A phenylalanine on a loop of the target, a transcriptional regulator from Mycolicibacterium, lies against two helices of an 81-residue minibinder. Nearby, the target offers glutamates, a tyrosine and other nonpolar side chains.

Target sequence: MSHRFQGRCRYCDESFTVSQGDGVFFHLLHCDRCGEAKPIGFEELGELHLRYLESLPNGHCLLDAHRDAYVRVHIAVEPVSTADYRAGVHALAGECGCGGRFRFDAPPRCPVCRSTRITLAQGSGNQSM

Starting binder: MTEIELAKLAKKEFEEKLEKNKNMSINEALELLYEIVKKYIKPESFIFIFAQHAFRFLKKEGIDAFDAQDEVFDFLKRKQQ

This is the structural model for those sequences.
């Protein structure tokens, strides 16, 4: 299943693919200036991500039962606050080549004019590669 | 050893074998990773560890993250048949 949608800029009429929402193995952040998407993998986050999973009220993983089993067999880690987790993810994500920063709260943007006024069509299948 | 330490050993062995055989195709590398993780990791953790390491590998190969995610699931589906 794809988190890629067909977007159309309401300002300049450009059509493009929009990447939005987390994947099964990563968070998807956007540059707060140009809107470039950057996936930050859970394996890249390492123990920080395990500390995040430990902080969840029901011990939920973002994956299926196999991921829950992995968390249950790990040695105890100290949980992390949501604020500290997000700060750590932002630090790993770093700066965009355009000078902006990758952030959880940044919206996607038109690649031509950087407008956030985008109409999305829900994708339902494969996109041509 | 803890599961974390075993996962790091599996990753290290995989990276070493990739370095020694730079002509390995992506599918061959995924098969290698599958066998390496199976050697180190308990059955109940296997899918999680393999999937995370496979995703990281595919991303390092320049594959878009959503395509890499789909490939990990497609690979696991083929192995489960």
């Amino acid at each position: 299943m794809s988190h890629r949608f067909q977007g159309r800029c309401r300002y300049c009429d450009e059509s493009f693919t929009v990447s939005q929402g987390d994947g099964v193995f990563f968070h998807l952040l956007h540059c707060d200036r140009c809107g470039e998407a950057k996936p930050i993998g859970f394996e890249e986050l390492g123990e920080l991500h395990l500390r995040y999973l430990e902080s969840l009220p029901n011990g939920h993983c973002l994956l299926d039962a196999h991921r829950d089993a992995y968390v249950r067999v790990h040695i105890a880690v100290e949980p992390v606050s949501t604020a500290d987790y997000r700060a750590g993810v932002h630090a790993l994500a770093g700066e965009c080549g355009c000078g902006g920063r990758f952030r959880f709260d940044a919206p996607p943007r038109c690649p031509v004019c950087r407008s956030t006024r985008i109409t999305l069509a829900q994708g339902s299948g494969n996109q041509s590669m | 050893m803890t599961e974390i330490e075993l996962a790091k050993l599996a990753k290290k062995e995989f990276e070493e074998k990739l370095e020694k055989n730079k002509n390995m195709s992506i599918n061959e590398a995924l098969e290698l990773l599958y066998e390496i993780v199976k050697k180190y990791i308990k059955p109940e953790s296997f899918i999680f560890i393999f999937a995370q390491h496979a995703f990281r590998f595919l991303k390092k190969e320049g594959i878009d993250a959503f395509d890499a995610q789909d490939e990990v699931f497609d690979f696991l589906k083929r192995k489960q048949q």

All structures and binding changes here are computed predictions, and none is confirmed by measurement. Each variant alters the binder and is compared with the working design, the best one up to that point.

What is E3H+F73Y likely to do to binding?

Result: Likely diminish it. In helix 1, the binder's Glu3 only grazes target Val73 and His74, while histidine settles against Tyr70 and His74. In helix 4, the binder's Phe73 rests on target Val24 and Phe25, but tyrosine leaves them and just brushes Met129. Losing that nonpolar contact may outweigh the gain, though the changes are not tested separately.

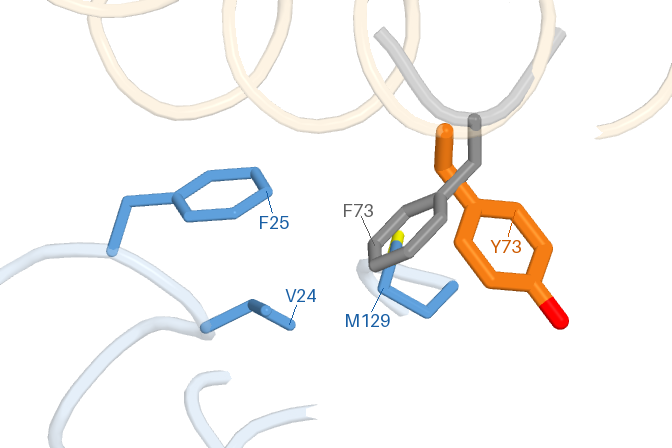
F73Y with target Val24, Phe25 and Met129; in close-ups the old side chain is gray, the new one orange and target residues blue. In every panel, a dashed line is a polar contact in that particular model; some don't hold up in repeat predictions, and the text doesn't count them.

Could A65E+Q69I cost the binder some of its predicted grip?

Result: Yes, the modelled grip loosens greatly. In helix 4, Ala65 sits against target Phe26 and Pro39, while Gln69 touches target Val24 and Phe25 and hydrogen-bonds to the Val24 backbone. The variant cannot be placed reliably. Glutamate plausibly crowds a nonpolar spot with charge, and isoleucine's side chain cannot make the hydrogen bond.

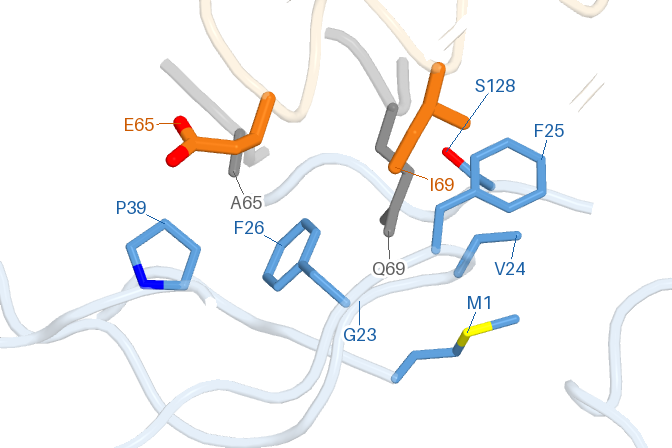
Q69I and A65E with target Val24, Phe25, Phe26 and Pro39.

Is K11E+S45E predicted to be a help, a hindrance or neither?

Result: A hindrance. Lys11 in helix 1 forms a salt bridge with target Glu43, and Ser45 in helix 3 touches target Tyr70. The new contacts are uncertain. Reversing the charge at position 11 could turn attraction into repulsion, but the larger side chain at 45 may also contribute.

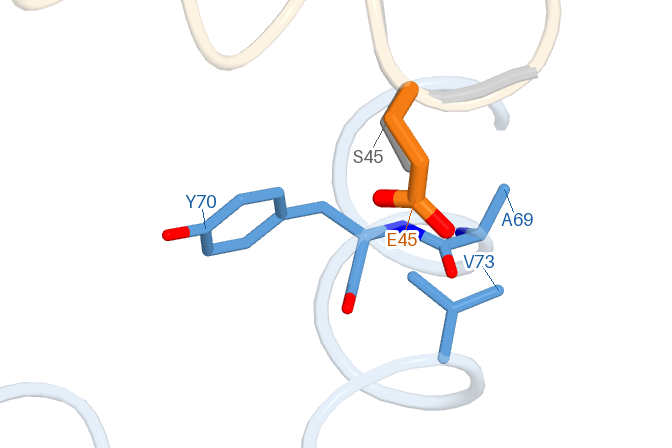
S45E, laid onto the earlier design's pose, with target Ala69, Tyr70 and Val73.

Would I49V+Q52D be worth keeping?

Result: No, predicted binding declines. In helix 3, Ile49 leans on target Tyr70, and Gln52 lies against target Glu43 and hydrogen-bonds to its backbone. No dependable arrangement emerges for the variant. Both replacements are shorter and may fall short of their partners, and aspartate lacks glutamine's hydrogen-bond donor.

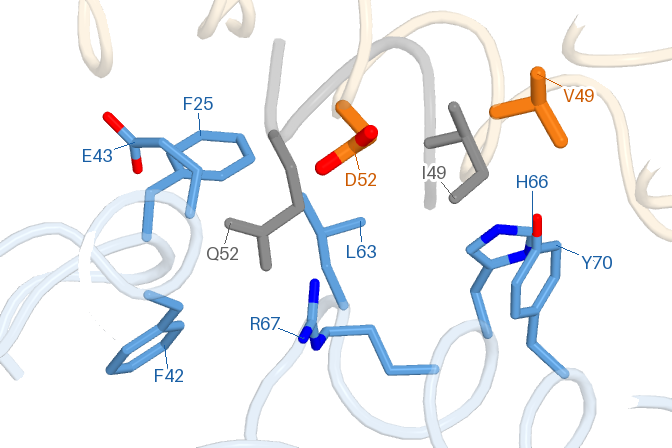
Q52D and I49V with target Glu43, Arg67 and Tyr70.

What consequence does Q52S have for binding?

Result: Predicted binding becomes weaker. This variant isolates position 52, and its placement on the target is uncertain. Serine can form hydrogen bonds, but is probably too short to reach the backbone of target Glu43 as glutamine does.

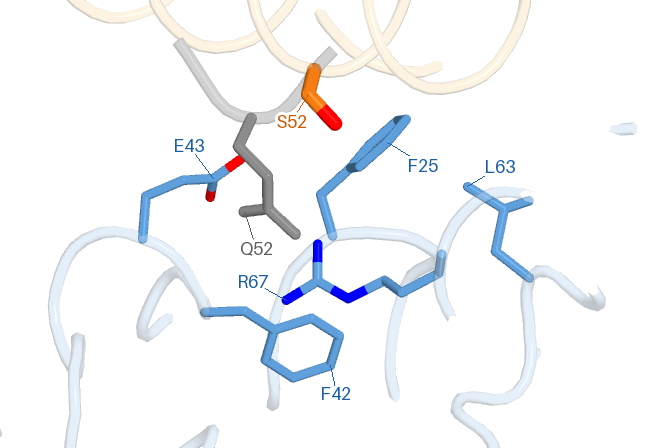
Q52S with target Phe42 and Glu43.

How is F66P likely to affect binding?

Result: It likely diminishes it. Phe66, early in helix 4, spreads its ring across target His3, Arg4, Phe26 and Leu28. With proline, the complex is not modelled convincingly. Proline offers much less surface and constrains the backbone, and either could explain the decline.

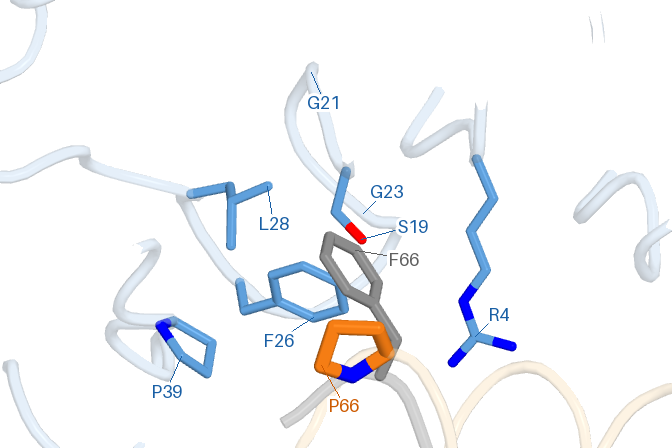
F66P with target Arg4, Phe26 and Leu28.

Could I49D loosen the binder's hold?

Result: Yes, the predicted hold loosens. Ile49 gives the ring of target Tyr70 a nonpolar partner, and with aspartate the binder's position is unclear. A short, charged group that is costly to strip of water seems a poor substitute here.

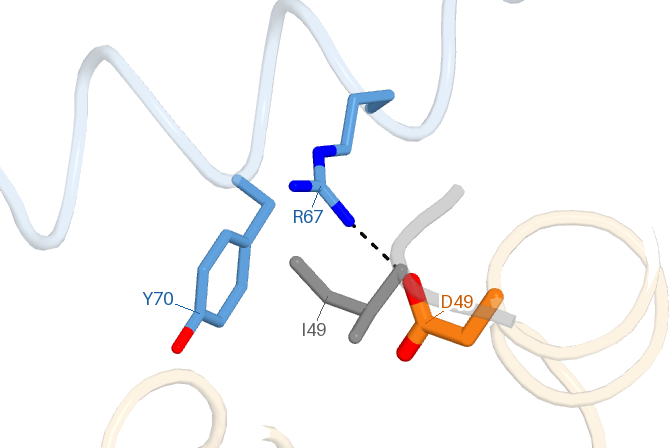
I49D with target Arg67 and Tyr70.

What is the predicted verdict on F55L: help, hindrance or neither?

Result: A hindrance. From helix 3, Phe55 meets both target Phe25 and Phe26. The leucine variant finds no trustworthy fit. Since leucine is also hydrophobic, the inference is that this spot needs the size or flat face of an aromatic ring.

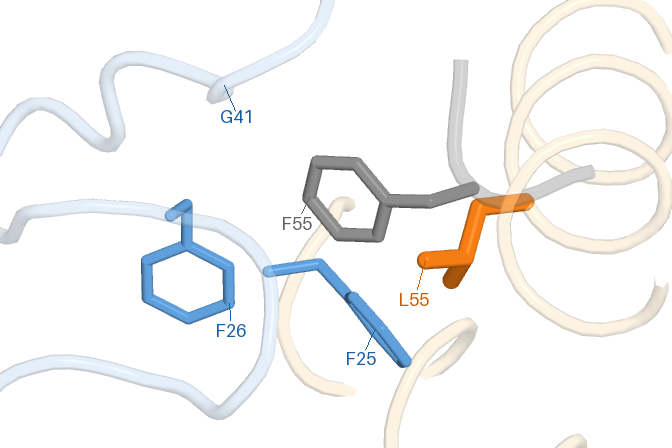
F55L with target Phe25, Phe26 and Gly41.

If Q52N+F66L were adopted, would it be worth keeping?

Result: No, predicted binding declines sharply. Asparagine retains the amide of Gln52 on a shorter stalk, perhaps out of reach of the target Glu43 backbone. Leucine removes the ring that covers target Phe26 and Leu28. The new contacts are unresolved, and neither change can be blamed alone.

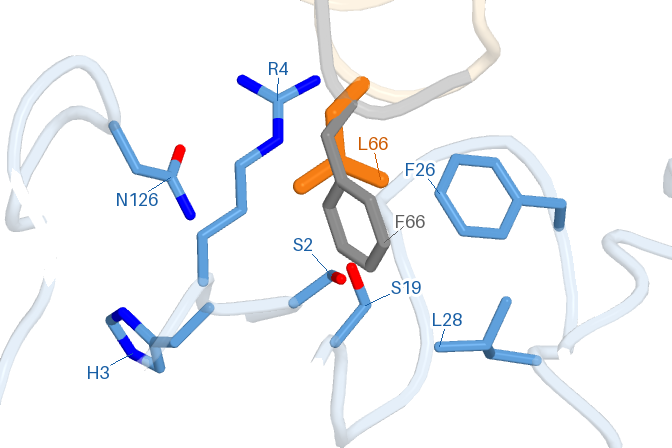
F66L with target His3, Arg4, Phe26 and Leu28.

What consequence does I4W+F66Y have for binding?

Result: Predicted binding becomes stronger. In helix 1, Ile4 touches target Leu50 and His74, whereas the broader tryptophan covers Gly46, Glu47 and Leu50. Tyr66 gives up target Arg4 but keeps His3, Phe26 and Leu28, and adds a hydrogen bond to the Gly21 backbone. Elsewhere, the binder's Glu44 reaches target Tyr70 and its Ile47 reaches target Leu63, while its Phe48 leaves Tyr70.

The larger ring and the new hydrogen bond are both plausible contributors, and the credit cannot be divided. Both changes enter the working design.

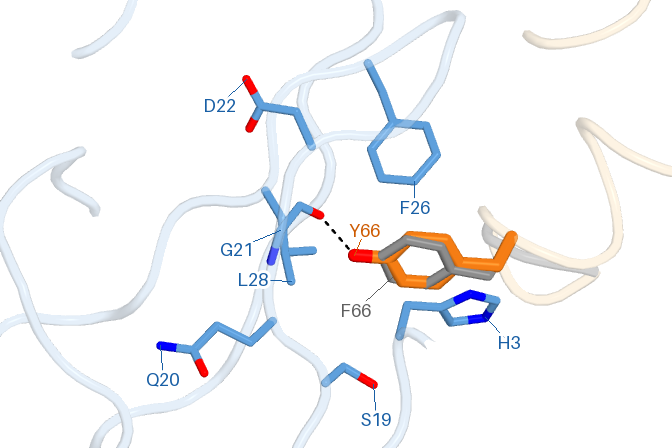
F66Y with target His3, Gly21, Phe26 and Leu28.

What is F55N+D64K likely to do to binding?

Result: Likely diminish it greatly. Asparagine replaces the ring facing target Phe25 and Phe26 with a small polar group. Lysine reverses the charge of Asp64, a binder loop residue that forms a salt bridge with target Arg4. The variant has no well-defined placement, and either loss could be responsible.

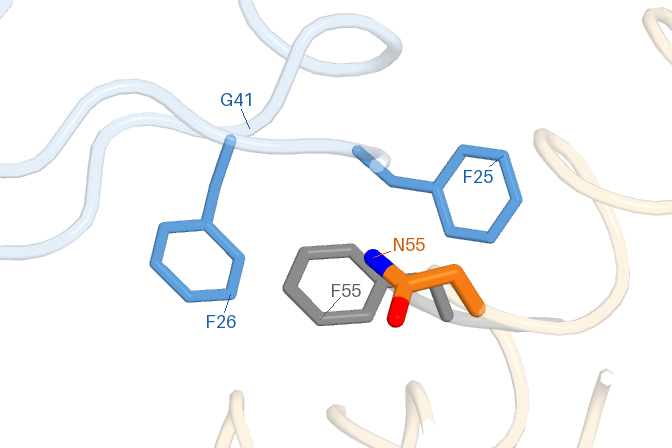
F55N with target Phe25, Phe26 and Gly41.

Could A51K+F55V cost the binder some of its grip?

Result: Yes, a great deal of its predicted grip. Ala51 in helix 3 nestles against target Phe25, beside the binder's Phe55. Where the variant sits is uncertain. Lysine may be too long and charged for this spot, while valine probably leaves much of target Phe25 and Phe26 uncovered.

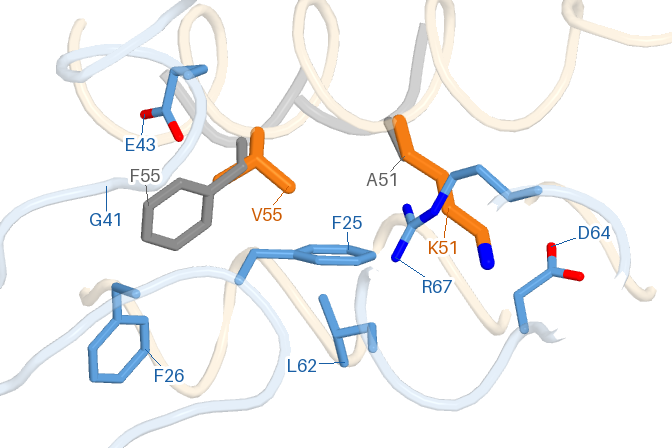
F55V and A51K with target Phe25, Phe26 and Glu43.

Is Q69L expected to help, hinder or do neither?

Result: It is expected to hinder severely. No reliable complex emerges. Although the neighboring target Val24 and Phe25 are nonpolar, leucine, like isoleucine earlier, cannot replace glutamine's hydrogen bond to the Val24 backbone. That suggests the bond matters more than extra hydrophobic surface.

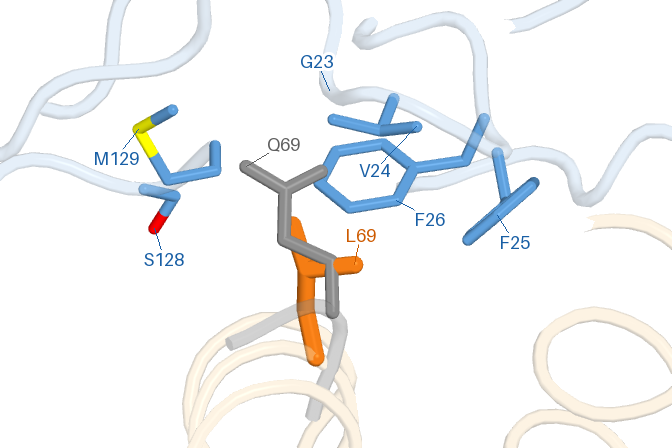
Q69L with target Val24, Phe25 and Phe26.

Would A65L be worth adopting?

Result: No, predicted binding drops steeply. Alanine's methyl group meets target Phe26 and Pro39, and with leucine the fit becomes doubtful. Together with the earlier glutamate variant, this points to limited room, even for a nonpolar side chain.

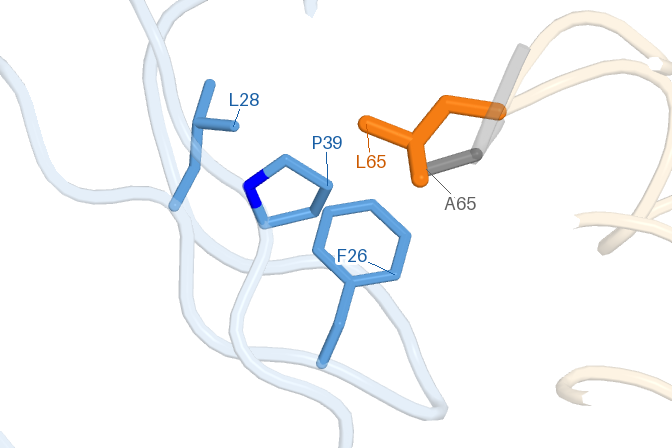
A65L with target Phe26, Leu28 and Pro39.

What consequence does E44Q have for binding?

Result: Essentially none is predicted. The binder's Glu44, at the start of helix 3, rests against target Tyr70, and the similarly shaped glutamine does too. The charge appears dispensable, and the working design keeps glutamate.

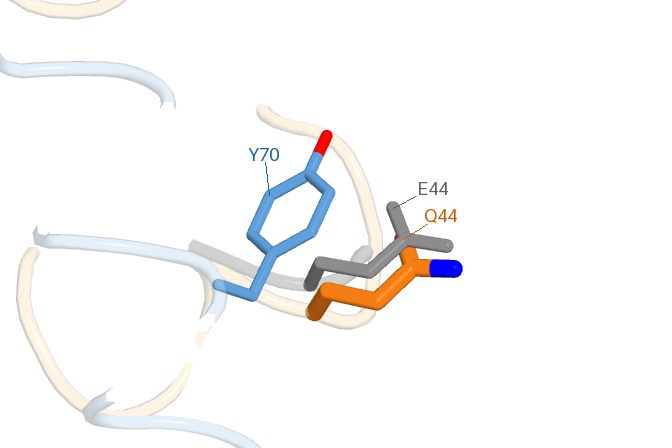
E44Q with target Tyr70.

How is E44P+F73N likely to affect binding?

Result: It likely diminishes it. Proline touches target Ala69 instead of Tyr70. Phe73 covers target Val24, Phe25 and Leu63, whereas asparagine only skims Phe25. The binder's Phe48 gains target Arg67 and Tyr70 but loses Val71, its Ile49 gains Tyr70, and its Ile47 loses Leu63. As with F73Y, lost nonpolar contact at 73 is a plausible cause, though again a second change comes with it.

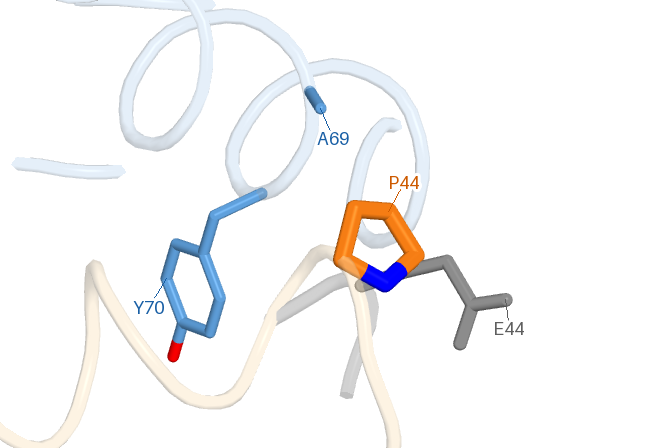
E44P with target Ala69 and Tyr70.

Could R56D cost the binder some of its grip?

Result: No, the predicted grip tightens greatly. Arg56 in helix 3 forms a salt bridge with target Glu43. Aspartate still touches Glu43 but sets one negative charge near another, so the local contacts do not explain the gain. Elsewhere, the binder's Phe48 picks up target Leu53 and His60, its Glu3 meets target His74, and its Gln52 stops leaning on Glu43. Removing the long arginine may let the binder seat differently. R56D joins the working design.

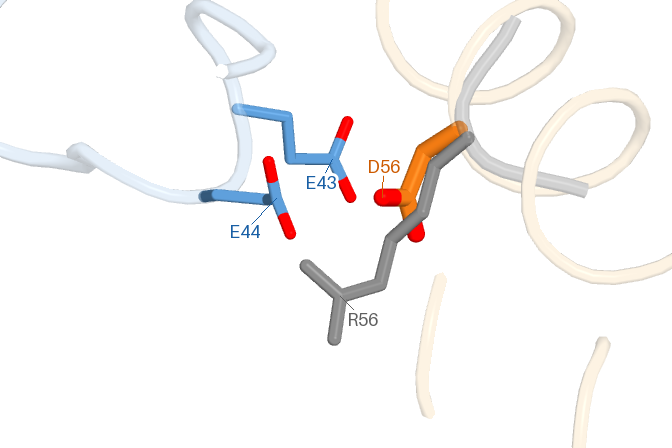
R56D with target Glu43 and Glu44.

What is the predicted verdict on K11A: help, hindrance or neither?

Result: A large hindrance. Lys11 lies along target Glu43 and forms a salt bridge with it, while alanine makes no lasting target contact. The binder's Phe48 also loses target Leu50, Leu53 and His60. In keeping with the earlier K11E variant, this suggests that lysine helps anchor the wider interface.

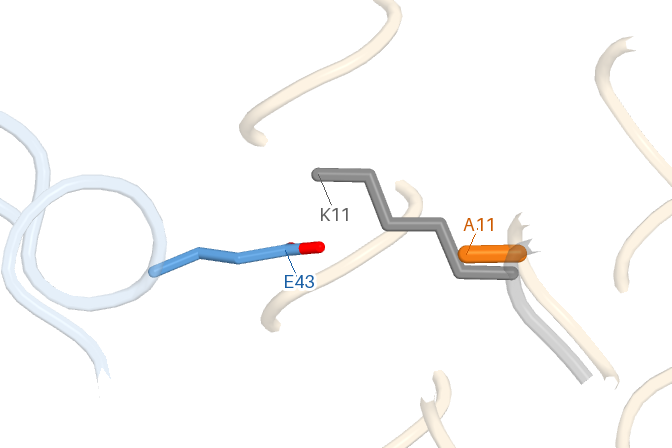
K11A with target Glu43.

The best design overall carries I4W+R56D+F66Y. Its predicted binding is far better than the starting binder's, and its interface is modelled with confidence.

Final binder: MTEWELAKLAKKEFEEKLEKNKNMSINEALELLYEIVKKYIKPESFIFIFAQHAFDFLKKEGIDAYDAQDEVFDFLKRKQQ

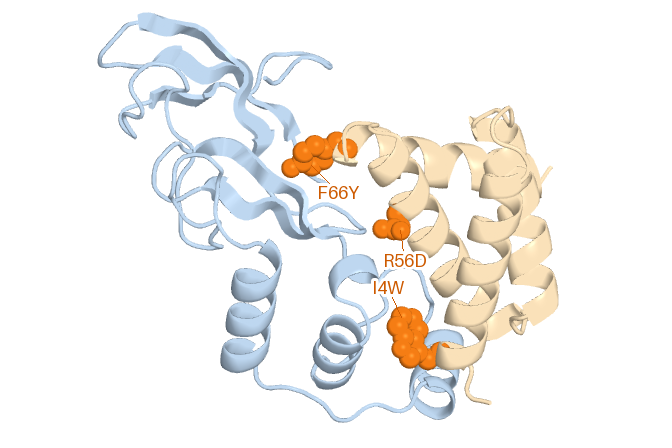
The final complex, with the target pale blue, the binder pale orange and the side chains that differ from the start as orange spheres.

Around target Phe25 and Phe26, the predictions favor aromatic Phe55, small Ala65 and Gln69 with its backbone hydrogen bond. They also support keeping Ala51 and Phe73, although these are changed only in pairs. Tyr66, bonded to target Gly21, and Trp4, against target Gly46 and Leu50, are favored as a pair. In the final model, the binder's Phe48 sits among target Leu50, Leu53, His60, Leu63, Val71 and Ile75, but no variant replaces it.

Near target Glu43, the predictions favor positive Lys11 yet prefer aspartate to arginine at 56, so a salt bridge alone is no guarantee. The binder's Asp64 and Lys59 pair with target Arg4 and Glu44 respectively, and binder position 44 accepts glutamate or glutamine. The changes to avoid are smaller side chains at 55 or 66, bulk at 65, a nonpolar residue at 69 and loss of the lysine at 11, along with, judging from the starting design, charge at 49 or a shorter side chain at 52.